The binder covered a mostly helical surface of its target, a DUF1878 domain-containing protein from Bacillota. Acidic side chains ran through the middle of this patch, with a lysine and an arginine toward one end and an asparagine at the other.

Target sequence: MEDKELLERLNFIEFRQRLLFENNSYSRLLFDHNITEKQSNRIYDLLDEYRNRIDNGEDVHHGSFEQSIYEIAPHKQGDYHFAEDVAQINHERGSYEEVFEQLYGDMPKFQNYMSNHKKD

Starting nanobody sequence: QVQLQESGGGLVQPGGSLRLSCAASGFTFEDYVMYWVRQAPEKGLEWVSTINYNGKKKYYKDSVKGRFTVSRDNAKNTLYLQMNSLKPEDAAQYYCATVKYIGGIRYEYRGQGTQVTVSS

This is the structural model for those sequences.
């Protein structure tokens, strides 16, 4: 095993230990889906991108968001529930709220969630 | 330790051009999304542009789209902003920025900035 490959595996194990220590809904999502630290950082970058585009008045669509999630984490290709969970769990914890609302907030399957988590 | 240093600002007439540079060190530049942000007097910080890790995805605030071009040279750890057709409303302190996520906490890093002044 090359030194670079060993270092990457150690970084992954260390990251997973941090996720277990944090023990919140989002850290559990990342842990359960075997998300690496680099992938996690890229997911946050994607949420920032969507925030900026929404603030810029751009229409955003969940299909493109989901494809971007798959590009970041190829082992989740086609797992739209994982992409939904990324946005929804961040919304629930008060992070990137407008991203979930703009991507998913009008979908029928999220209306019970939206009425229970509306912040005015 | 993340270090960002902007340069290339100055005084230009309306319609003029400037090219800003940002020298980056203390992190693996090619792994991070880079941003240009600006601050005019008595205004908050305003997002201007985003460029992803390999430079293939670029986003712009609507008011600068078509006039500004962001680019990066990962071999030189340098971010660029080509600003054409400058307007008085573009006058601001310009910062390059990046974001790191540590334990789920978002940390922003910005340089000292470079001043762009547009006067008739």
């Amino acid at each position: 095993m090359e030194d670079k490959e060993l270092l990457e595996r150690l970084n992954f194990i260390e990251f997973r230990q941090r996720l277990l220590f944090e023990n919140n809904s989002y850290s559990r999502l990342l842990f359960d889906h075997n998300i690496t630290e680099k992938q996690s950082n890229r997911i946050y970058d994607l949420l920032d991108e969507y925030r900026n585009r929404i603030d810029n008045g751009e229409d955003v669509h969940h299909g493109s968001f989901e494809q971007s999630i798959y590009e970041i984490a190829p082992h989740k290709q086609g797992d739209y529930h994982f992409a939904e969970d990324v946005a929804q769990i961040n919304h629930e914890r008060g992070s990137y709220e407008e991203v979930f609302e703009q991507l998913y907030g009008d979908m029928p399957k999220f209306q019970n969630y939206m009425s229970n988590h509306k912040k005015d | 330790q993340v270090q960002l240093q902007e340069s290339g600002g100055g005084l230009v007439q309306p319609g003029g051009s400037l090219r800003l540079s940002c020298a980056a060190s203390g992190f693996t530049f090619e792994d991070y999304v880079m941003y240009w942000v600006r601050q005019a007097p008595e205004k908050g910080l305003e997002w201007v542009s985003t460029i992803n890790y390999n430079g293939k995805k670029k986003y712009y605030k609507d008011s600068v789209k078509g006039r500004f071009t962001v680019s990066r040279d990962n071999a030189k750890n340098t971010l660029y902003l080509q600003m054409n057709s400058l307007k008085p409303e573009d006058a601001a302190q310009y910062y390059c920025a990046t974001v790191k996520y540590i334990g789920g906490i978002r940390y922003e890093y910005r340089g000292q900035g470079t001043q762009v002044t547009v006067s008739s």

All structures and outcomes here were computed, and none was tested experimentally. Residues are numbered sequentially along each chain, not by an antibody scheme.

In the starting design, CDR1 placed Asp31 at target Lys38 and Val33 against target Asp45. From CDR2, Tyr53, Lys57 and Tyr59 reached target Arg42, Glu71 and Glu49, respectively. Tyr101 and Arg106 of CDR3 converged on target Asp48, while framework Trp47, Tyr60 and Asp62 met target Asn56. Each candidate was built on and compared with the current lead, the best design up to that point.

## Candidate 1: K57R/G103K

K57R/G103K was predicted to boost binding and became the current lead. In CDR2, Lys57 had formed a salt bridge with target Glu71, and arginine's broader charged tip reached target Glu49 as well. In CDR3, Gly103 had only grazed target Glu22, whereas lysine rested against target Arg18. Binder Tyr101 also gained a backbone hydrogen bond to target Asn41. Either substitution could have supplied the benefit.

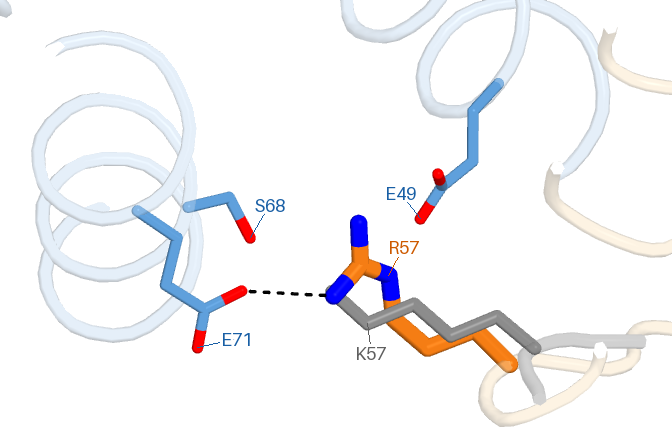
K57R, with the old side chain in gray, the new one in orange, and target Glu49, Ser68 and Glu71 in blue. These views use one predicted model apiece and draw its polar contacts as dashes; a bond that most other predictions lack is treated as absent in the text.

## Candidate 2: Y35W/Y53V

With Y35W/Y53V, predicted binding diminished sharply. Tyr35 in CDR1 had brushed target Asp48 and Asn52, and binder Tyr53 had lain against target Arg42. The variant could not be placed reliably on the target. Tryptophan may have crowded the interface, or valine may have been too short to reach the arginine.

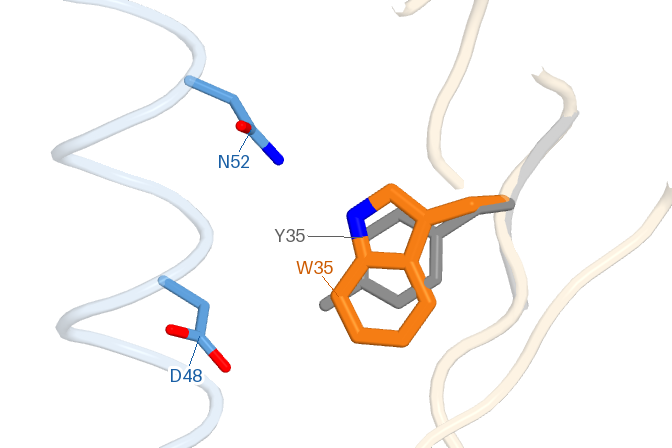
Y35W laid onto the earlier design's pose, beside target Asp48 and Asn52.

## Candidate 3: R106H

R106H was predicted to diminish binding greatly. Arg106 in CDR3 had formed a salt bridge with target Asp48, and with histidine no dependable complex emerged. Histidine is shorter and mostly uncharged at neutral pH, so this position probably needed arginine's reach, its charge or both.

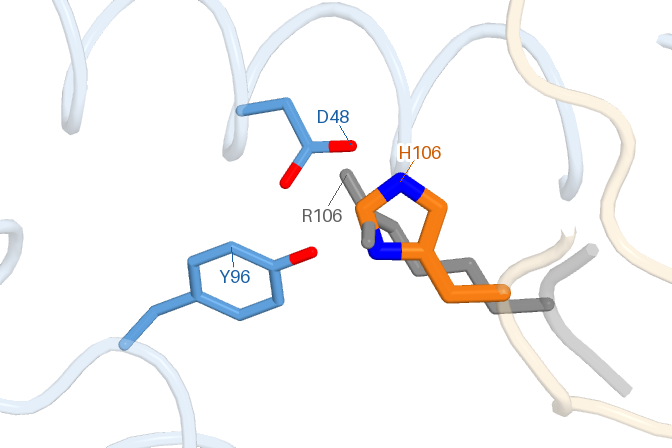
R106H beside target Asp48 and Tyr96.

## Candidate 4: D31E/R106T

The pair D31E/R106T greatly diminished computed binding and left the nanobody's position uncertain. Binder Asp31 had paired with target Lys38 and Arg42, and glutamate at least preserved its charge. Small, neutral threonine could not replace the salt bridge from binder Arg106 to target Asp48, making it the likelier cause.

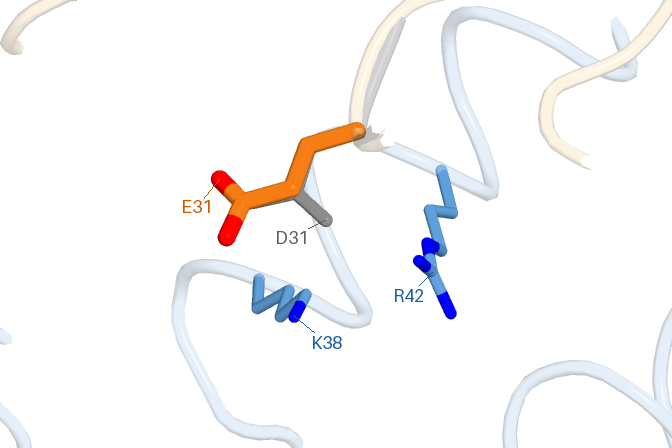
D31E overlaid on the earlier design's pose, with target Lys38 and Arg42.

## Candidate 5: Y101R

Y101R left predicted binding essentially unchanged and was not kept. Like tyrosine, arginine at this CDR3 position lay along target Asn41 and Tyr44, but it replaced a hydrogen bond to target Asp48 with salt bridges to target Asp45 and Asp48. Meanwhile, framework Trp47 lost its packing against target Asn52, which may have offset the better charge match.

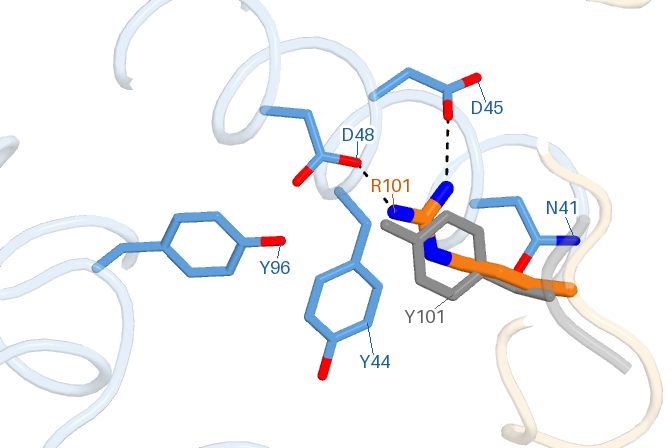
Y101R among target Asn41, Tyr44, Asp45, Asp48 and Tyr96.

## Candidate 6: T50V/Y53R

For T50V/Y53R, the prediction was severely diminished binding, with no trustworthy placement. In CDR2, Thr50 had made only glancing contact with target Asn52, while Tyr53 had leaned on target Arg42. Setting one arginine against another could have caused repulsion, although the loss of threonine's hydroxyl may also have mattered.

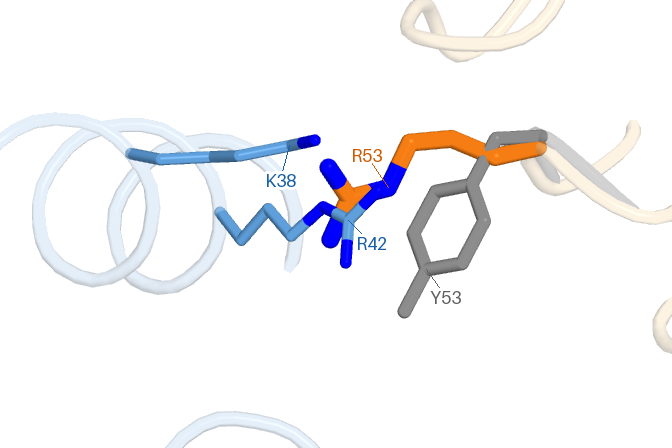
Y53R laid onto the earlier design's pose, near target Lys38 and Arg42.

## Candidate 7: D31E

On its own, D31E made no appreciable difference to predicted binding, and the current lead stood. Binder Asp31 had formed salt bridges with target Lys38 and Arg42, whereas the longer glutamate merely skimmed the lysine. Those bridges apparently contributed little, which pointed again to R106T as the problem in candidate 4.

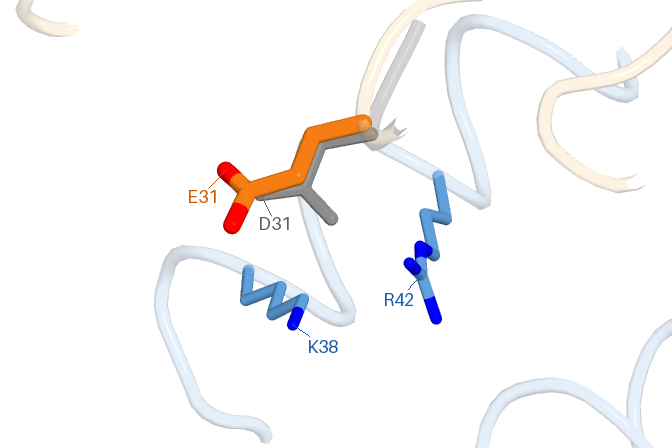
D31E beside target Lys38 and Arg42.

## Candidate 8: V33T/Y101R

Together, V33T/Y101R boosted predicted binding, and both substitutions were carried forward. Thr33 in CDR1 sat against target Asp45 as valine had, but brought a hydroxyl to that acidic neighbor. Binder Arg101 again traded tyrosine's hydrogen bond for salt bridges to target Asp45 and Asp48, this time losing the backbone bond to target Asn41. Binder Asn54 gained a hydrogen bond to target Glu71.

Because Y101R alone had been neutral, threonine seemed to make the difference, either by itself or in cooperation with the arginine.

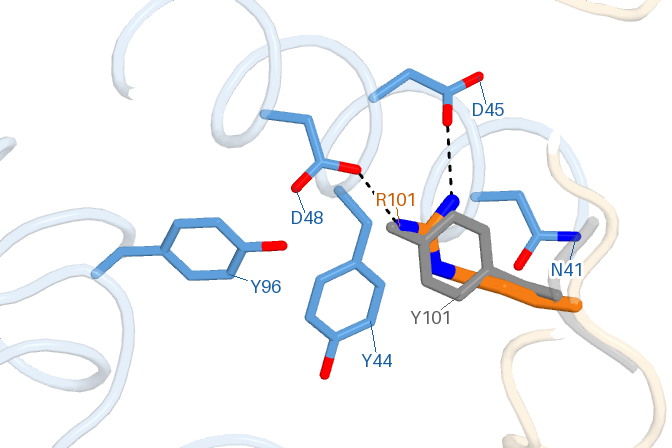
Y101R with target Asn41, Tyr44, Asp45, Asp48 and Tyr96.

## Candidate 9: Y53F/Y59R

Y53F/Y59R was expected to diminish binding. Binder Phe53 preserved the contact with target Arg42. Binder Arg59 kept tyrosine's packing and added salt bridges to target Glu49 and Glu58, but put positive charge beside target Arg53. The nanobody shifted, and its Arg57 also ended up near that arginine. Binder Asn54 and Arg57 let go of target Glu71, and binder Trp47 left target Asn56. Repulsion and lost contacts plausibly outweighed the new bridges.

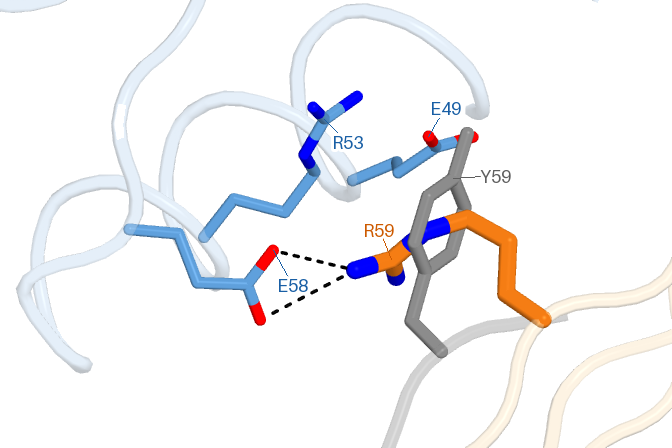
Y59R near target Glu49, Arg53 and Glu58.

## Candidate 10: Y59Q/R106N

Y59Q/R106N diminished modelled binding substantially, and no convincing arrangement was found. Binder Tyr59 had rested on target Glu49 and Arg53, but glutamine's effect there could not be separated out. Removing the charge that binder Arg106 offered target Asp48 may have been enough, judging by the earlier replacements.

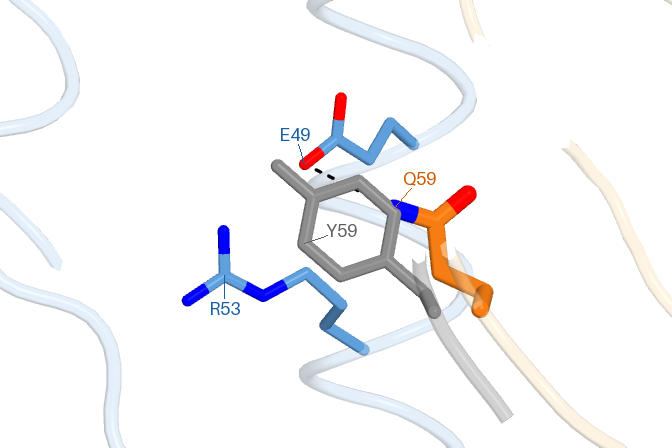
Y59Q beside target Glu49 and Arg53.

## Candidate 11: K56R/R57K

The swap K56R/R57K was predicted to diminish binding steeply. In CDR2, Lys56 had paired with target Glu71, and Arg57 with target Glu49 and Glu71. Net charge stayed the same, yet the variant had no well-defined position on the target. The shape and placement of each charged group therefore seemed to matter.

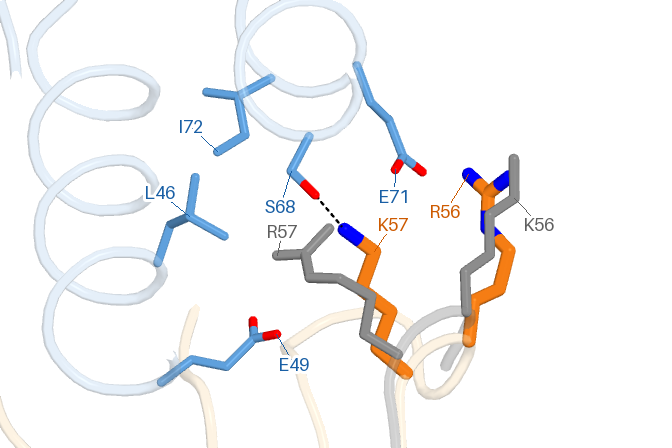
K56R/R57K with target Leu46, Glu49, Ser68, Glu71 and Ile72.

## Candidate 12: R57E/Y59T

After R57E/Y59T, predicted binding was much diminished. Binder Glu57 formed a hydrogen bond with target Ser68, but gave up arginine's salt bridges and brought a negative charge close to target Glu71. Binder Thr59 retained tyrosine's packing and added a hydrogen bond to target Glu49, while framework Tyr60 and Asp62 lost hydrogen bonds to target Asn56. The charge reversal was the most plausible culprit.

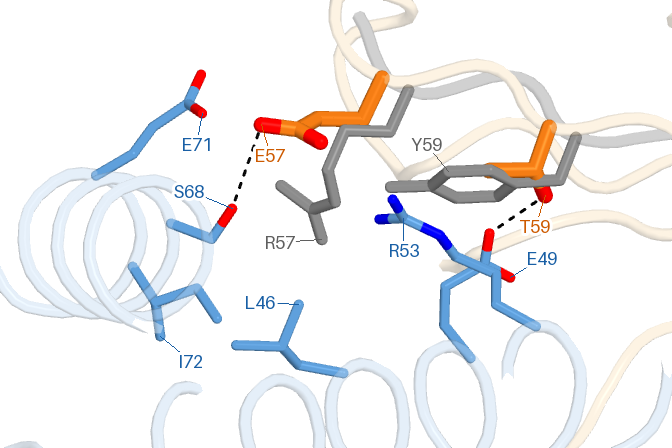
R57E/Y59T among target Leu46, Glu49, Arg53, Ser68, Glu71 and Ile72.

## Candidate 13: N52Q/R57K

N52Q/R57K strongly diminished computed binding. In CDR2, Asn52 had scarcely reached target Glu49 and Glu71, whereas glutamine lay against Glu49 and formed a hydrogen bond with it. Binder Lys57 engaged target Ser68 and Glu71 but lacked arginine's bridge to target Glu49. Binder Asn54 also lost its bond to target Glu71, and binder Arg101 its packing against target Asn41. The result fitted a preference for arginine at 57, without isolating it.

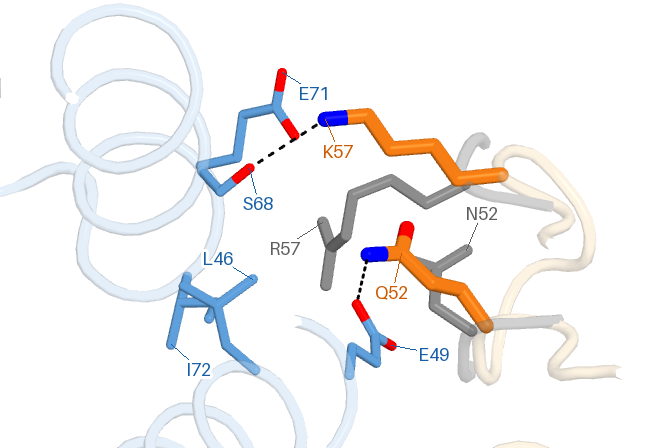
N52Q/R57K near target Leu46, Glu49, Ser68, Glu71 and Ile72.

## Candidate 14: D31Q/Y53N

D31Q/Y53N was expected to diminish binding by a wide margin, and the complex could not be modelled with confidence. Glutamine removed the charge facing target Lys38 and Arg42, and asparagine removed the ring lying against the latter. Since binder Asp31's salt bridges had looked dispensable, the missing ring was the stronger suspect.

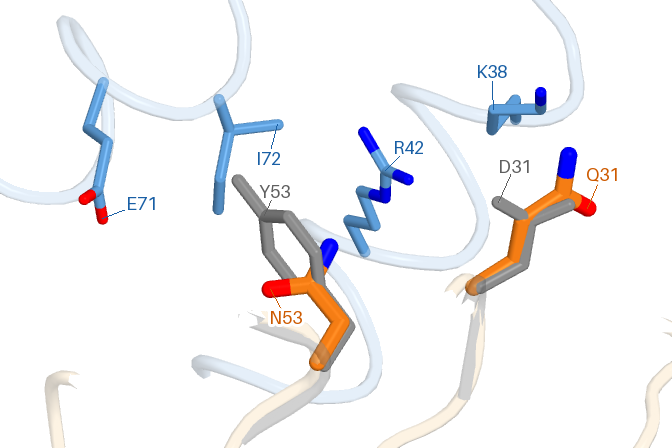
D31Q/Y53N superimposed on the earlier design's pose, with target Lys38, Arg42, Glu71 and Ile72.

## Candidate 15: Y35R/Y53F

With Y35R/Y53F, modelled binding diminished. Binder Tyr35 had lightly touched target Asp48 and Asn52, but arginine found no lasting partner. Binder Phe53 still met target Arg42. Despite new contacts elsewhere, binder Arg57 lost its bridge to target Glu49, and binder Asn54 and Tyr60 lost hydrogen bonds. The contacts did not reveal which substitution was responsible.

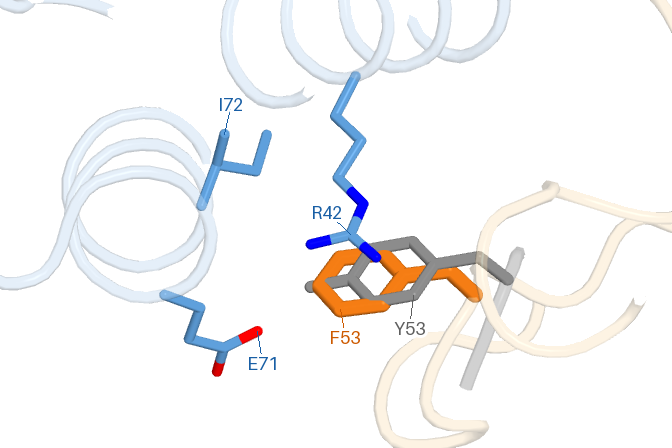
Y53F beside target Arg42, Glu71 and Ile72.

## Candidate 16: N54Y/K103W

N54Y/K103W was predicted to diminish binding heavily, leaving no credible placement. Binder Asn54 had formed a hydrogen bond with target Glu71, while binder Lys103 had hovered at the edge of target Arg18 and Glu37. Either bulky aromatic might have been hard to accommodate, but the cause remained unclear.

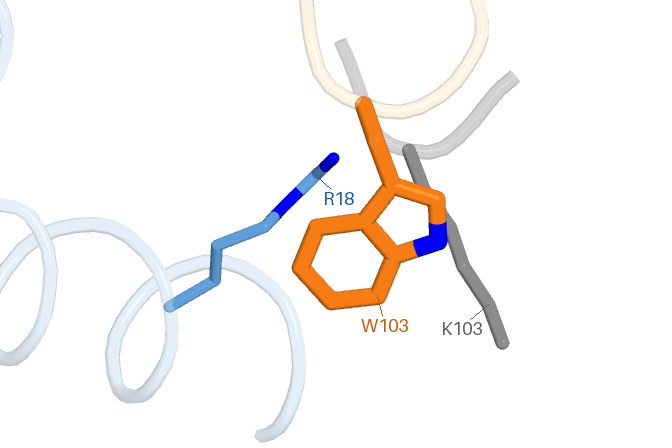
K103W next to target Arg18.

## Candidate 17: Y59A

Y59A boosted predicted binding and was kept. Even without a ring, alanine at this CDR2 position nestled against target Glu49 and Arg53. Framework Lys61 gained a hydrogen bond to target Asn56 as Tyr60 and Asp62 lost theirs, and binder Asn54 lost its bond to target Glu71. The smaller residue may have let the nanobody settle more comfortably, though the contacts alone did not explain the gain.

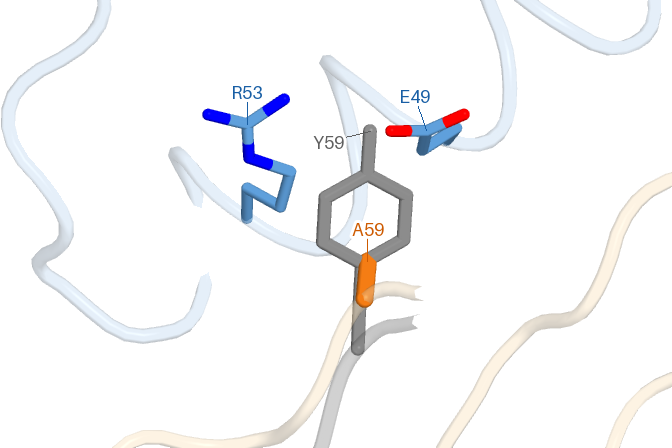
Y59A beside target Glu49 and Arg53.

## The final design

The best design was candidate 17, carrying V33T/K57R/Y59A/Y101R/G103K. Together these substitutions were predicted to boost binding greatly over the start, with a confidently modelled interface.

Final sequence: QVQLQESGGGLVQPGGSLRLSCAASGFTFEDYTMYWVRQAPEKGLEWVSTINYNGKRKAYKDSVKGRFTVSRDNAKNTLYLQMNSLKPEDAAQYYCATVKRIKGIRYEYRGQGTQVTVSS

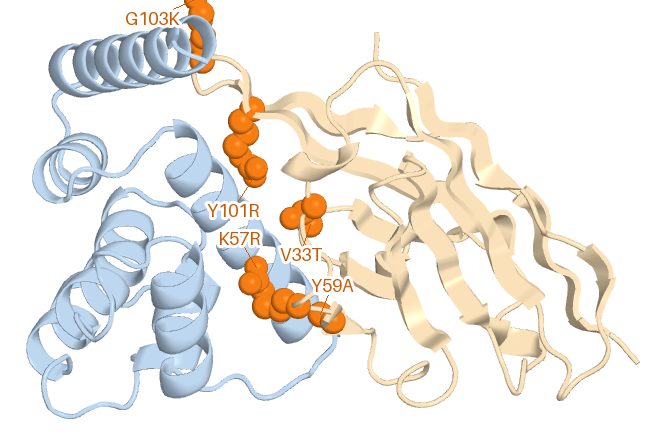
The final complex, with the target in pale blue, the binder in pale orange and side chains that differ from the start as orange spheres.

## What this target wants from a binder

The predictions favored long, positive side chains facing the target's acidic middle. Binder Arg106, paired with target Asp48, had the clearest support. In the final complex, binder Arg57 met target Leu46 and Glu49, binder Arg101 bridged target Asp45 and Asp48, and the small, polar binder Thr33 formed a hydrogen bond with target Asp45.

Around that core, the favored binder had tyrosine at 53 against target Arg42 and little bulk at 59. Its framework Trp47 covered target Asn52 and Asn56, and its Lys65 and Lys103 paired with target Glu58 and Glu14, respectively, though none of these three was tested alone. Binder position 31 accepted either acidic residue.

The predictions argued most directly against replacing binder Arg106. Paired substitutions also cautioned against lysine or an acid at binder position 57, losing the ring at 53, and placing positive charge beside target Arg42 or Arg53. Extra salt bridges did not guarantee a predicted gain, so each new charge needed weighing against its neighbors and the contacts it displaced.